User: The target is a DUF1828 domain-containing protein from Dolosigranulum pigrum: MTDEIISIRKLENTSPHFTVYELLTDRLNHINDHIVIYKVVNNQGQSYLEDDGWTLNELKMYGIKISGSVSERIYELLADHHVYRGFEQDNLYTGICSEDEIGDEVTSLLDVISSIYKEFLE

The starting nanobody is: QGQLVESGGGLVQPGGSLRLSCADAGDTFSTHSYAWYRQAPGKERELVARIRPNGGAGYADFVKGRFTISRDNAKSTLYLQMNSLKPEDTAMYYCARREFFPDGPRYWGQGTRVTVSA

Modelled complex:
Amino acid sequence: MTDEIISIRKLENTSPHFTVYELLTDRLNHINDHIVIYKVVNNQGQSYLEDDGWTLNELKMYGIKISGSVSERIYELLADHHVYRGFEQDNLYTGICSEDEIGDEVTSLLDVISSIYKEFLE
Amino acid sequence: QGQLVESGGGLVQPGGSLRLSCADAGDTFSTHSYAWYRQAPGKERELVARIRPNGGAGYADFVKGRFTISRDNAKSTLYLQMNSLKPEDTAMYYCARREFFPDGPRYWGQGTRVTVSA
């Protein structure tokens, strides 16, 4: 795990198909709380990372509509970092990767989350 | 589709309070993120409050300071304490559970109606 991760907590497993780890990071959001992301590991040992929808829904909770130029700008940021937006849940997630690739994926996800907070909430 | 069951809705006067409950029939409550949404007639469903597995919570600006989301993992129950209710809080309230899955669906309850009127 990278040095951007302060602590890791395995969520009590409730799915036979994957395990979820909560990653407390050293990056701070717009209100100086630590950014939290999740590592999801399938039964084949493949992983992806996601933010549980926290980032985009924070914008919505501040009254920012994610449409028009705001939506276009967000997709530009996501594309620059190889991060995707879930249709139903507005979660930001990475592609499937191996454990050797996790460090780079953590950095990519945190960079785009930080960019979104900085651009739209600061 | 899991069994999410909301309760606690009803008719209340402006300024009153209600506590909504959402029971999750599964035994996996402690590992999920949950949220309350609401939908007034003719409007889109909107996020009201959310809570992480670790208990961290977030609120929409229109309910900040009035509503509190909480969870009781021992009872597998999600709560929404609603204080200082206003007529514009009138809506069907739904609890929702998220599974950690890329671009996956959200699981919804059937809803509980809240009506705030003089």

Where do they meet?

Expert: All structures and binding effects here are computed, not measured in a laboratory. Numbering is sequential along each chain, without an antibody scheme.

The nanobody covers target strands bearing Val20, Glu22, Val36, Tyr38, Tyr48 and Glu50. CDR1 sits by target Leu11 and Asp52, CDR2 reaches the target's helical Trp54 and Glu58, and CDR3 extends to the target loop around Gln89.

User: Is P105K worth pursuing for binding?

Expert: Not by itself; predicted binding is about unchanged. Either residue at this CDR3 position only grazes target Gln89, while binder Asp103 loses its contacts with target Gly86 and Phe87. The starting design remains the current lead.

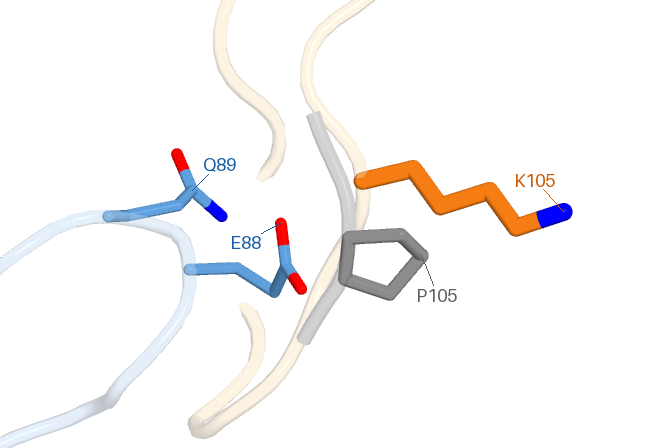
P105K near target Glu88 and Gln89, with the old side chain gray, the new one orange and target residues blue. Here and below, any dashes link polar atoms that lie close in one sampled model; a bond that most other predictions lack is treated as absent in the text.

User: How does G104L compare with the current lead?

Expert: It matches it closely in predicted affinity and is not kept. This position hydrogen-bonds to target Gln89 through its backbone, which leucine can also do.

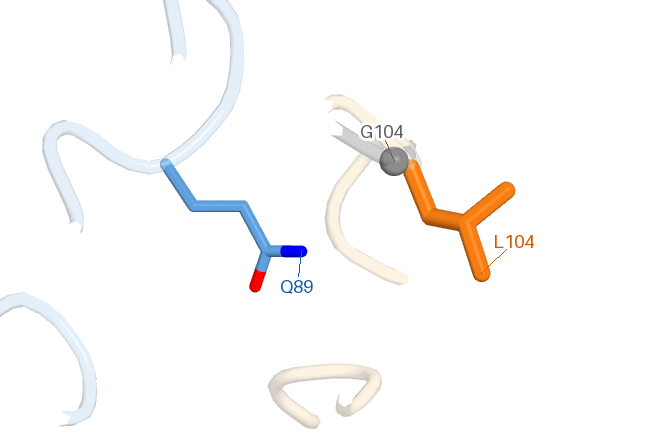
G104L beside target Gln89.

User: Is R98K/F100V/R106G a stronger binder?

Expert: No, it is predicted to be weaker. In CDR3, Lys98 lacks arginine's salt bridges to target Glu50 and Asp52, and the smaller Val100 gives up phenylalanine's packing against target Leu11, Val20 and Tyr38. Binder position 106 stays peripheral. Either loss could contribute.

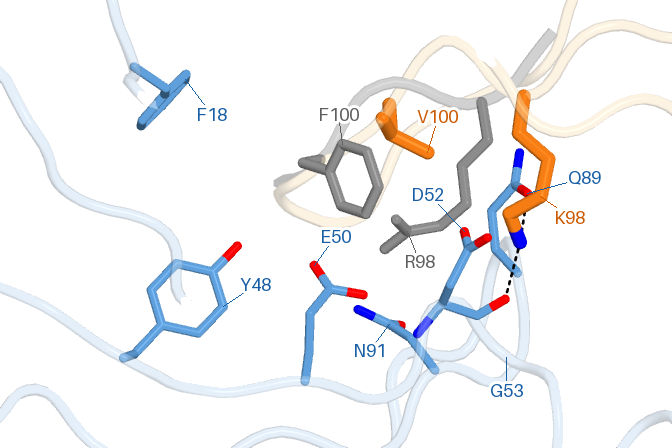
F100V and R98K near target Glu50, Asp52 and Gln89.

User: Evaluate T28L/S33D/E99D: better, worse or equivalent?

Expert: Far worse in the prediction, with no reliable placement on the target. Binder Thr28 and Glu99 make little contact beforehand, but Ser33 in CDR1 hydrogen-bonds to target Asp52. An aspartate there might be repelled, though this candidate cannot separate the mutations.

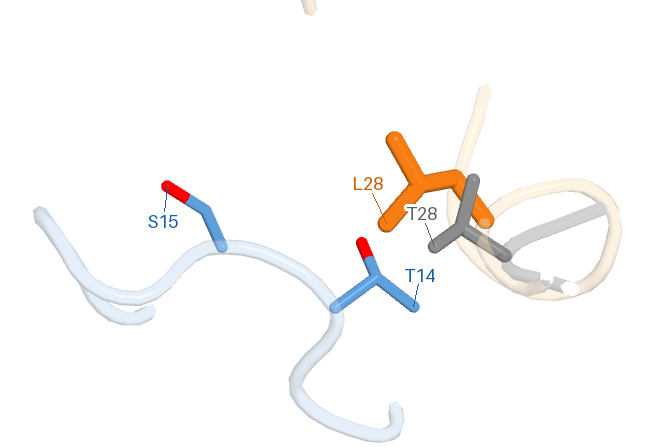
T28L overlaid on the earlier pose, near target Thr14 and Ser15.

User: What happens to binding with F101G/P105K?

Expert: It is predicted to improve, and this candidate becomes the current lead. Binder Gly101 keeps the backbone hydrogen bond to target Tyr48 and adds one to target Glu50, while Lys105 stays peripheral. Since P105K alone is neutral, glycine probably supplies the gain, perhaps by letting the backbone settle closer.

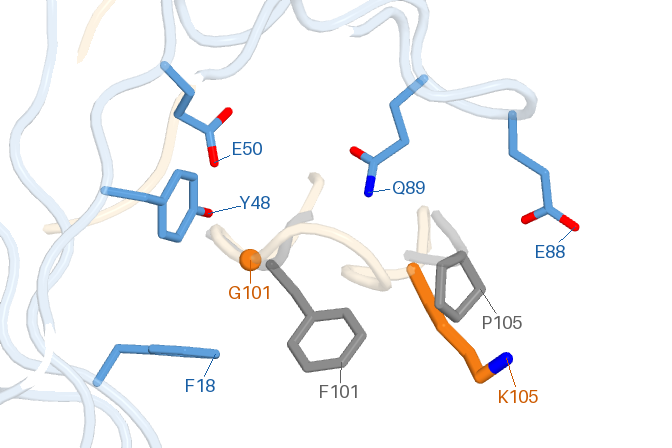
F101G and P105K near target Tyr48, Glu50 and Gln89.

User: Is R52I worth pursuing?

Expert: No, modelled binding is far worse. Both side chains at this CDR2 position rest against target Val36 and Trp54, so the contacts do not explain the drop.

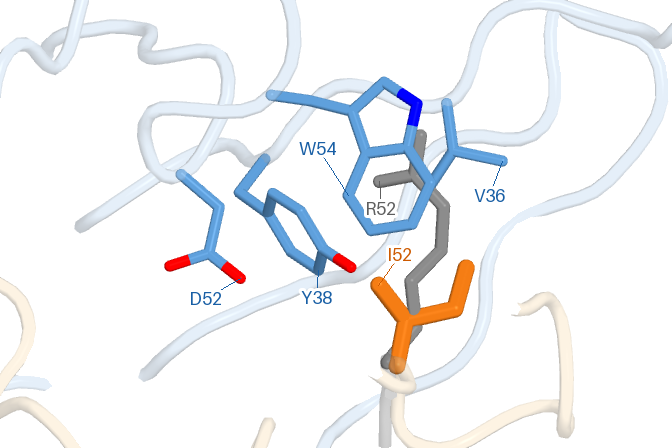
R52I near target Val36, Tyr38 and Trp54.

User: How does R98Y compare in affinity?

Expert: It is predicted to outperform the current lead and is carried forward. Tyrosine still lies against target Gln89 but surrenders the salt bridges to target Glu50 and Asp52. Binder Arg50 switches its salt bridge from target Glu58 to Asp52, and binder Glu99 gains a backbone hydrogen bond to target Gln89. These rearrangements may compensate.

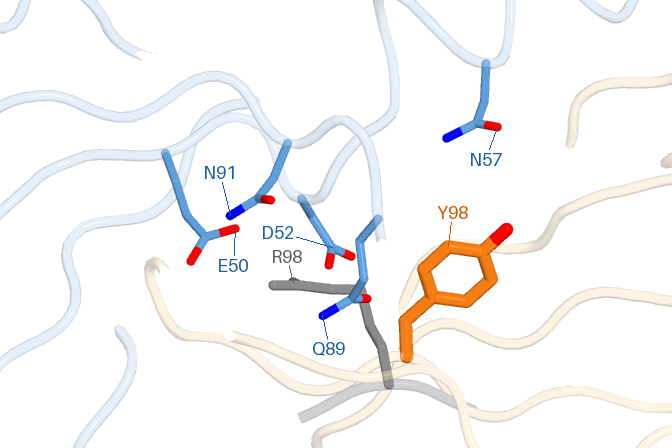
R98Y near target Glu50, Asp52 and Gln89.

User: Is R52L/F100R/P102F a stronger binder?

Expert: Yes, it is predicted to be stronger and becomes the current lead. Binder Leu52 adds target Tyr38 to its packing. Binder Arg100 retains most of phenylalanine's contacts while forming a salt bridge with target Asp52, and binder Arg50 returns to target Glu58. Binder Phe102 reaches target Ile96 as well as Tyr48 and Tyr93. All three look chemically suitable, but none can be credited alone.

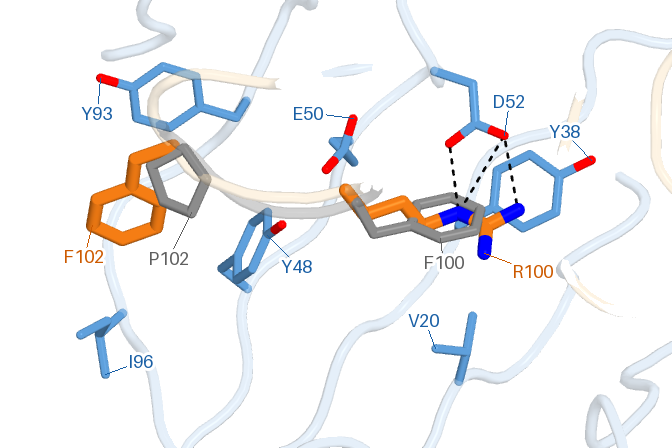
F100R and P102F near target Tyr38, Asp52, Tyr93 and Ile96.

User: Evaluate R50Y/G104Y: better, worse or equivalent?

Expert: Far worse as computed, with no dependable complex. Tyrosine cannot replace the salt bridge from Arg50 in CDR2 to target Glu58. A ring replacing binder Gly104, whose backbone bonds to target Asn91, might also crowd the loop.

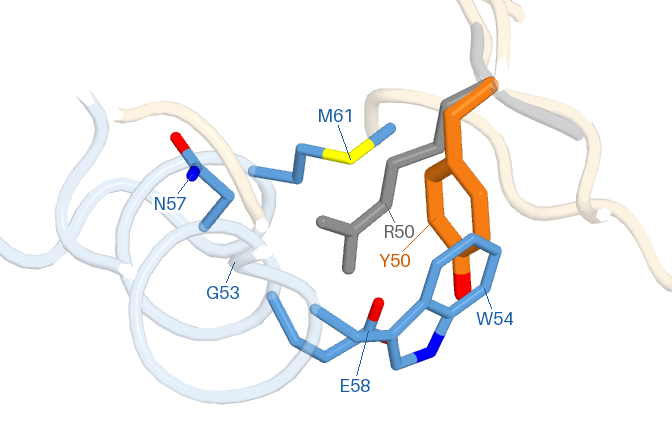
R50Y overlaid on the earlier pose, near target Trp54 and Glu58.

User: What happens when the binder carries R50E?

Expert: Predicted binding deteriorates sharply, and the pose becomes uncertain. Binder Arg50 hydrogen-bonds to the backbone of target Trp54 and lies along target Asn57, Glu58 and Met61. Glutamate is shorter and oppositely charged, probably turning attraction into repulsion.

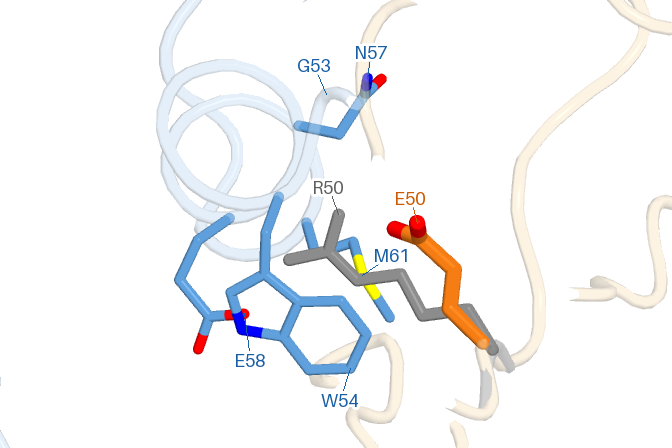
R50E overlaid on the earlier pose, near target Asn57, Glu58 and Met61.

User: Is N54D/A57V worth pursuing?

Expert: No, it is expected to bind far worse and finds no convincing placement. In CDR2, Asn54 touches target Glu22, so aspartate could bring like charges together. Binder Ala57 only skims target Trp54, but valine's bulk may matter too.

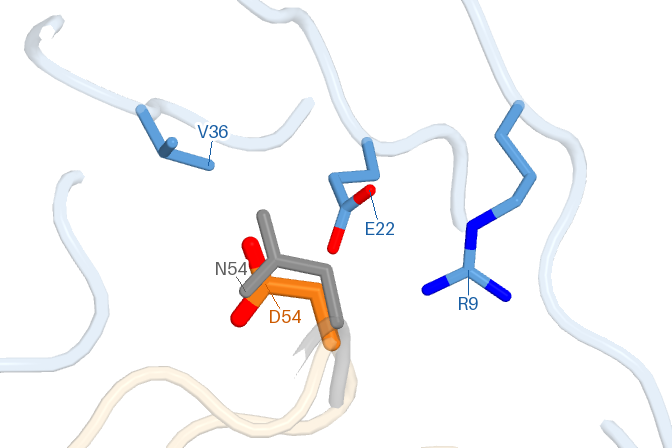
N54D near target Arg9, Glu22 and Val36.

User: How does L52N compare with the current lead?

Expert: It falls far short in predicted affinity. Asparagine keeps contact with target Trp54 but loses Val36 and Tyr38, suggesting that a short polar group covers this hydrophobic patch poorly. Isoleucine's poor result suggests that shape matters as well.

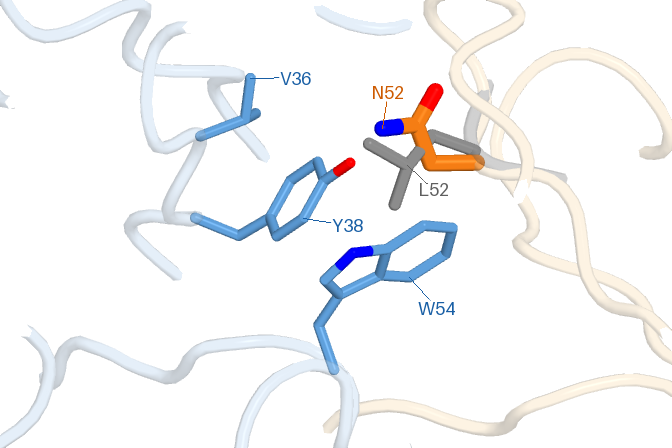
L52N near target Val36, Tyr38 and Trp54.

User: Is D27Y/S33N/D103W a stronger binder?

Expert: No, it is modelled as far weaker, without a trustworthy pose. Binder Asp27 is marginal, but binder Ser33 hydrogen-bonds to target Asp52, and binder Asp103 to the backbone of target Phe87. Larger residues could disrupt either bond.

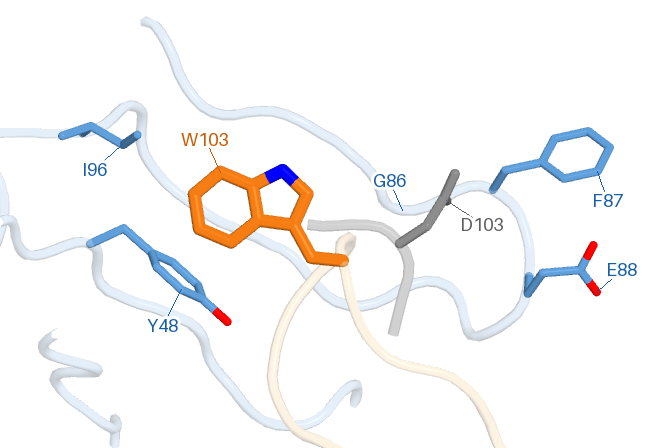
D103W overlaid on the earlier pose, near target Gly86 and Phe87.

User: Evaluate T31S/R100F: better, worse or equivalent?

Expert: Worse, by prediction. Binder Phe100 gains contact with target Leu11 and Phe18 but loses the salt bridge to target Asp52, toward which binder Arg50 shifts again. In CDR1, Ser31 trades packing against target Thr14 for a hydrogen bond to the backbone of target Glu12. The lost charge is a plausible cause, though not isolated.

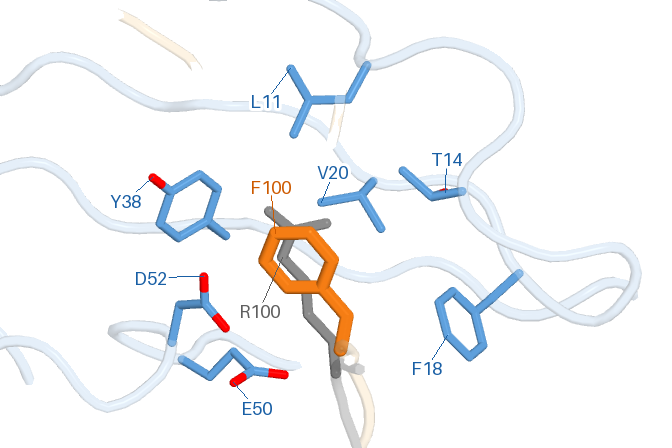
R100F near target Leu11, Phe18 and Asp52.

User: What happens to binding with G58I/R100H?

Expert: It is predicted to deteriorate greatly, leaving no credible pose. Histidine is shorter than arginine and mostly neutral, so it probably cannot keep the salt bridge to target Asp52. Isoleucine may also crowd CDR2 where Gly58 brushes target Trp54 and Met61.

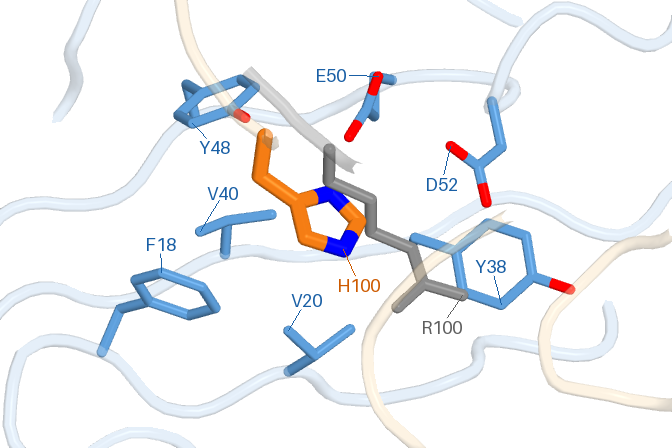
R100H near target Tyr38, Glu50 and Asp52.

User: Is S33R/G56M/F102W worth pursuing?

Expert: No, computed binding is far worse and the complex is uncertain. Each mutation enlarges a binder residue: Ser33 at target Asp52, Gly56 near target Trp54, and Phe102 against target Tyr48, Tyr93 and Ile96. Crowding is possible at any of them.

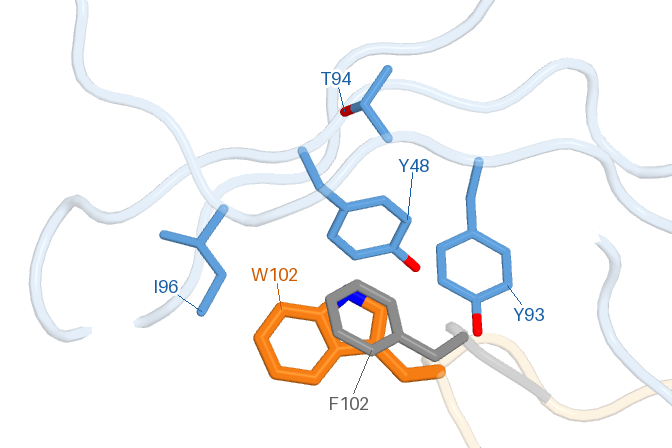
F102W near target Tyr48, Tyr93 and Ile96.

User: How does R50E/N54Q compare with the current lead?

Expert: Its predicted affinity falls far short, with no settled placement. R50E does that alone, so little can be inferred about lengthening binder Asn54 beside target Glu22.

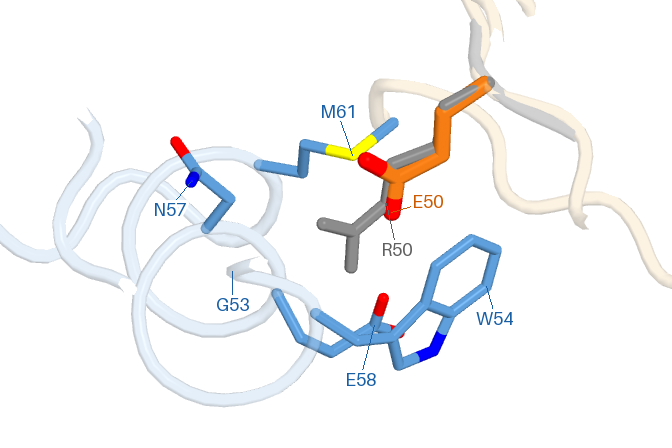
R50E overlaid on the earlier pose, near target Trp54 and Glu58.

User: Is N54R/Y98H a stronger binder?

Expert: No, it is predicted to be weaker, even though binder Arg54 gains a salt bridge with target Glu22. In the current lead, Tyr98 hydrogen-bonds to target Glu50 and Asn91. Histidine bonds to target Glu50, Asp52 and Gln89, but loses the Asn91 bond and the packing against Glu50. Binder Gly104 also lets go of target Asn91. These losses may outweigh the gains.

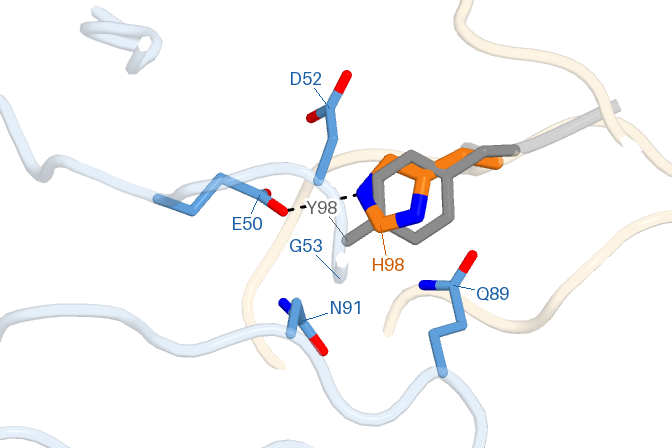
Y98H near target Glu50, Gln89 and Asn91.

User: Evaluate R50A/G58E: better, worse or equivalent?

Expert: Far worse as modelled, with no reliable pose. Alanine removes the side chain that pairs with target Glu58, while glutamate adds bulk and charge near target Trp54 and Met61. Both could contribute.

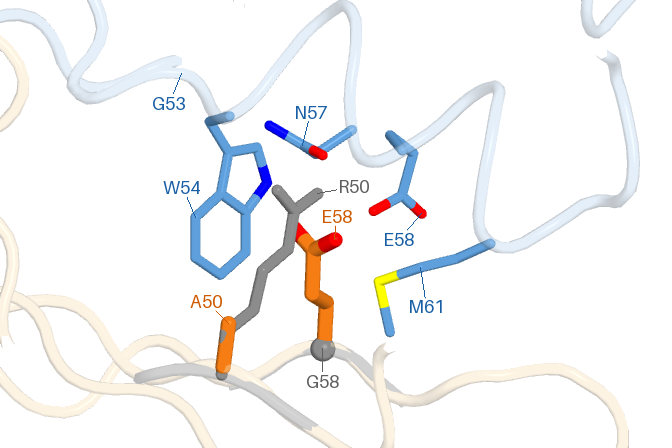
R50A and G58E overlaid on the earlier pose, near target Trp54, Glu58 and Met61.

User: Which candidate is best overall?

Expert: The one carrying R52L/R98Y/F100R/F101G/P102F/P105K, predicted to bind far better than the start: QGQLVESGGGLVQPGGSLRLSCADAGDTFSTHSYAWYRQAPGKERELVARILPNGGAGYADFVKGRFTISRDNAKSTLYLQMNSLKPEDTAMYYCARYERGFDGKRYWGQGTRVTVSA

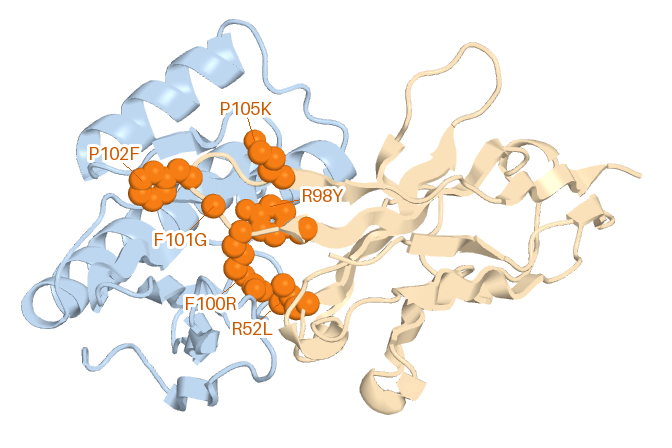
The final complex, target pale blue and binder pale orange, with side chains that differ from the start as orange spheres.

User: What does this target want from a binder?

Expert: The predictions favor positive charge at particular target acids, with hydrophobic packing alongside. In the best candidate, binder Arg50 pairs with target Glu58, and binder Arg100 and the small Ser33 engage target Asp52. Binder Leu52 covers target Val36, Tyr38 and Trp54, while binder Phe102 covers target Tyr48, Tyr93 and Ile96. In CDR3, tyrosine is favored over arginine at 98, and glycine appears to suit the backbone hydrogen bonds at 101.

They disfavor glutamate at binder position 50 and isoleucine or asparagine at 52. More tentatively, because those mutations come in combinations, they argue against acids at binder positions 33 and 54, bulk at 33 and 58, and losing arginine at 100.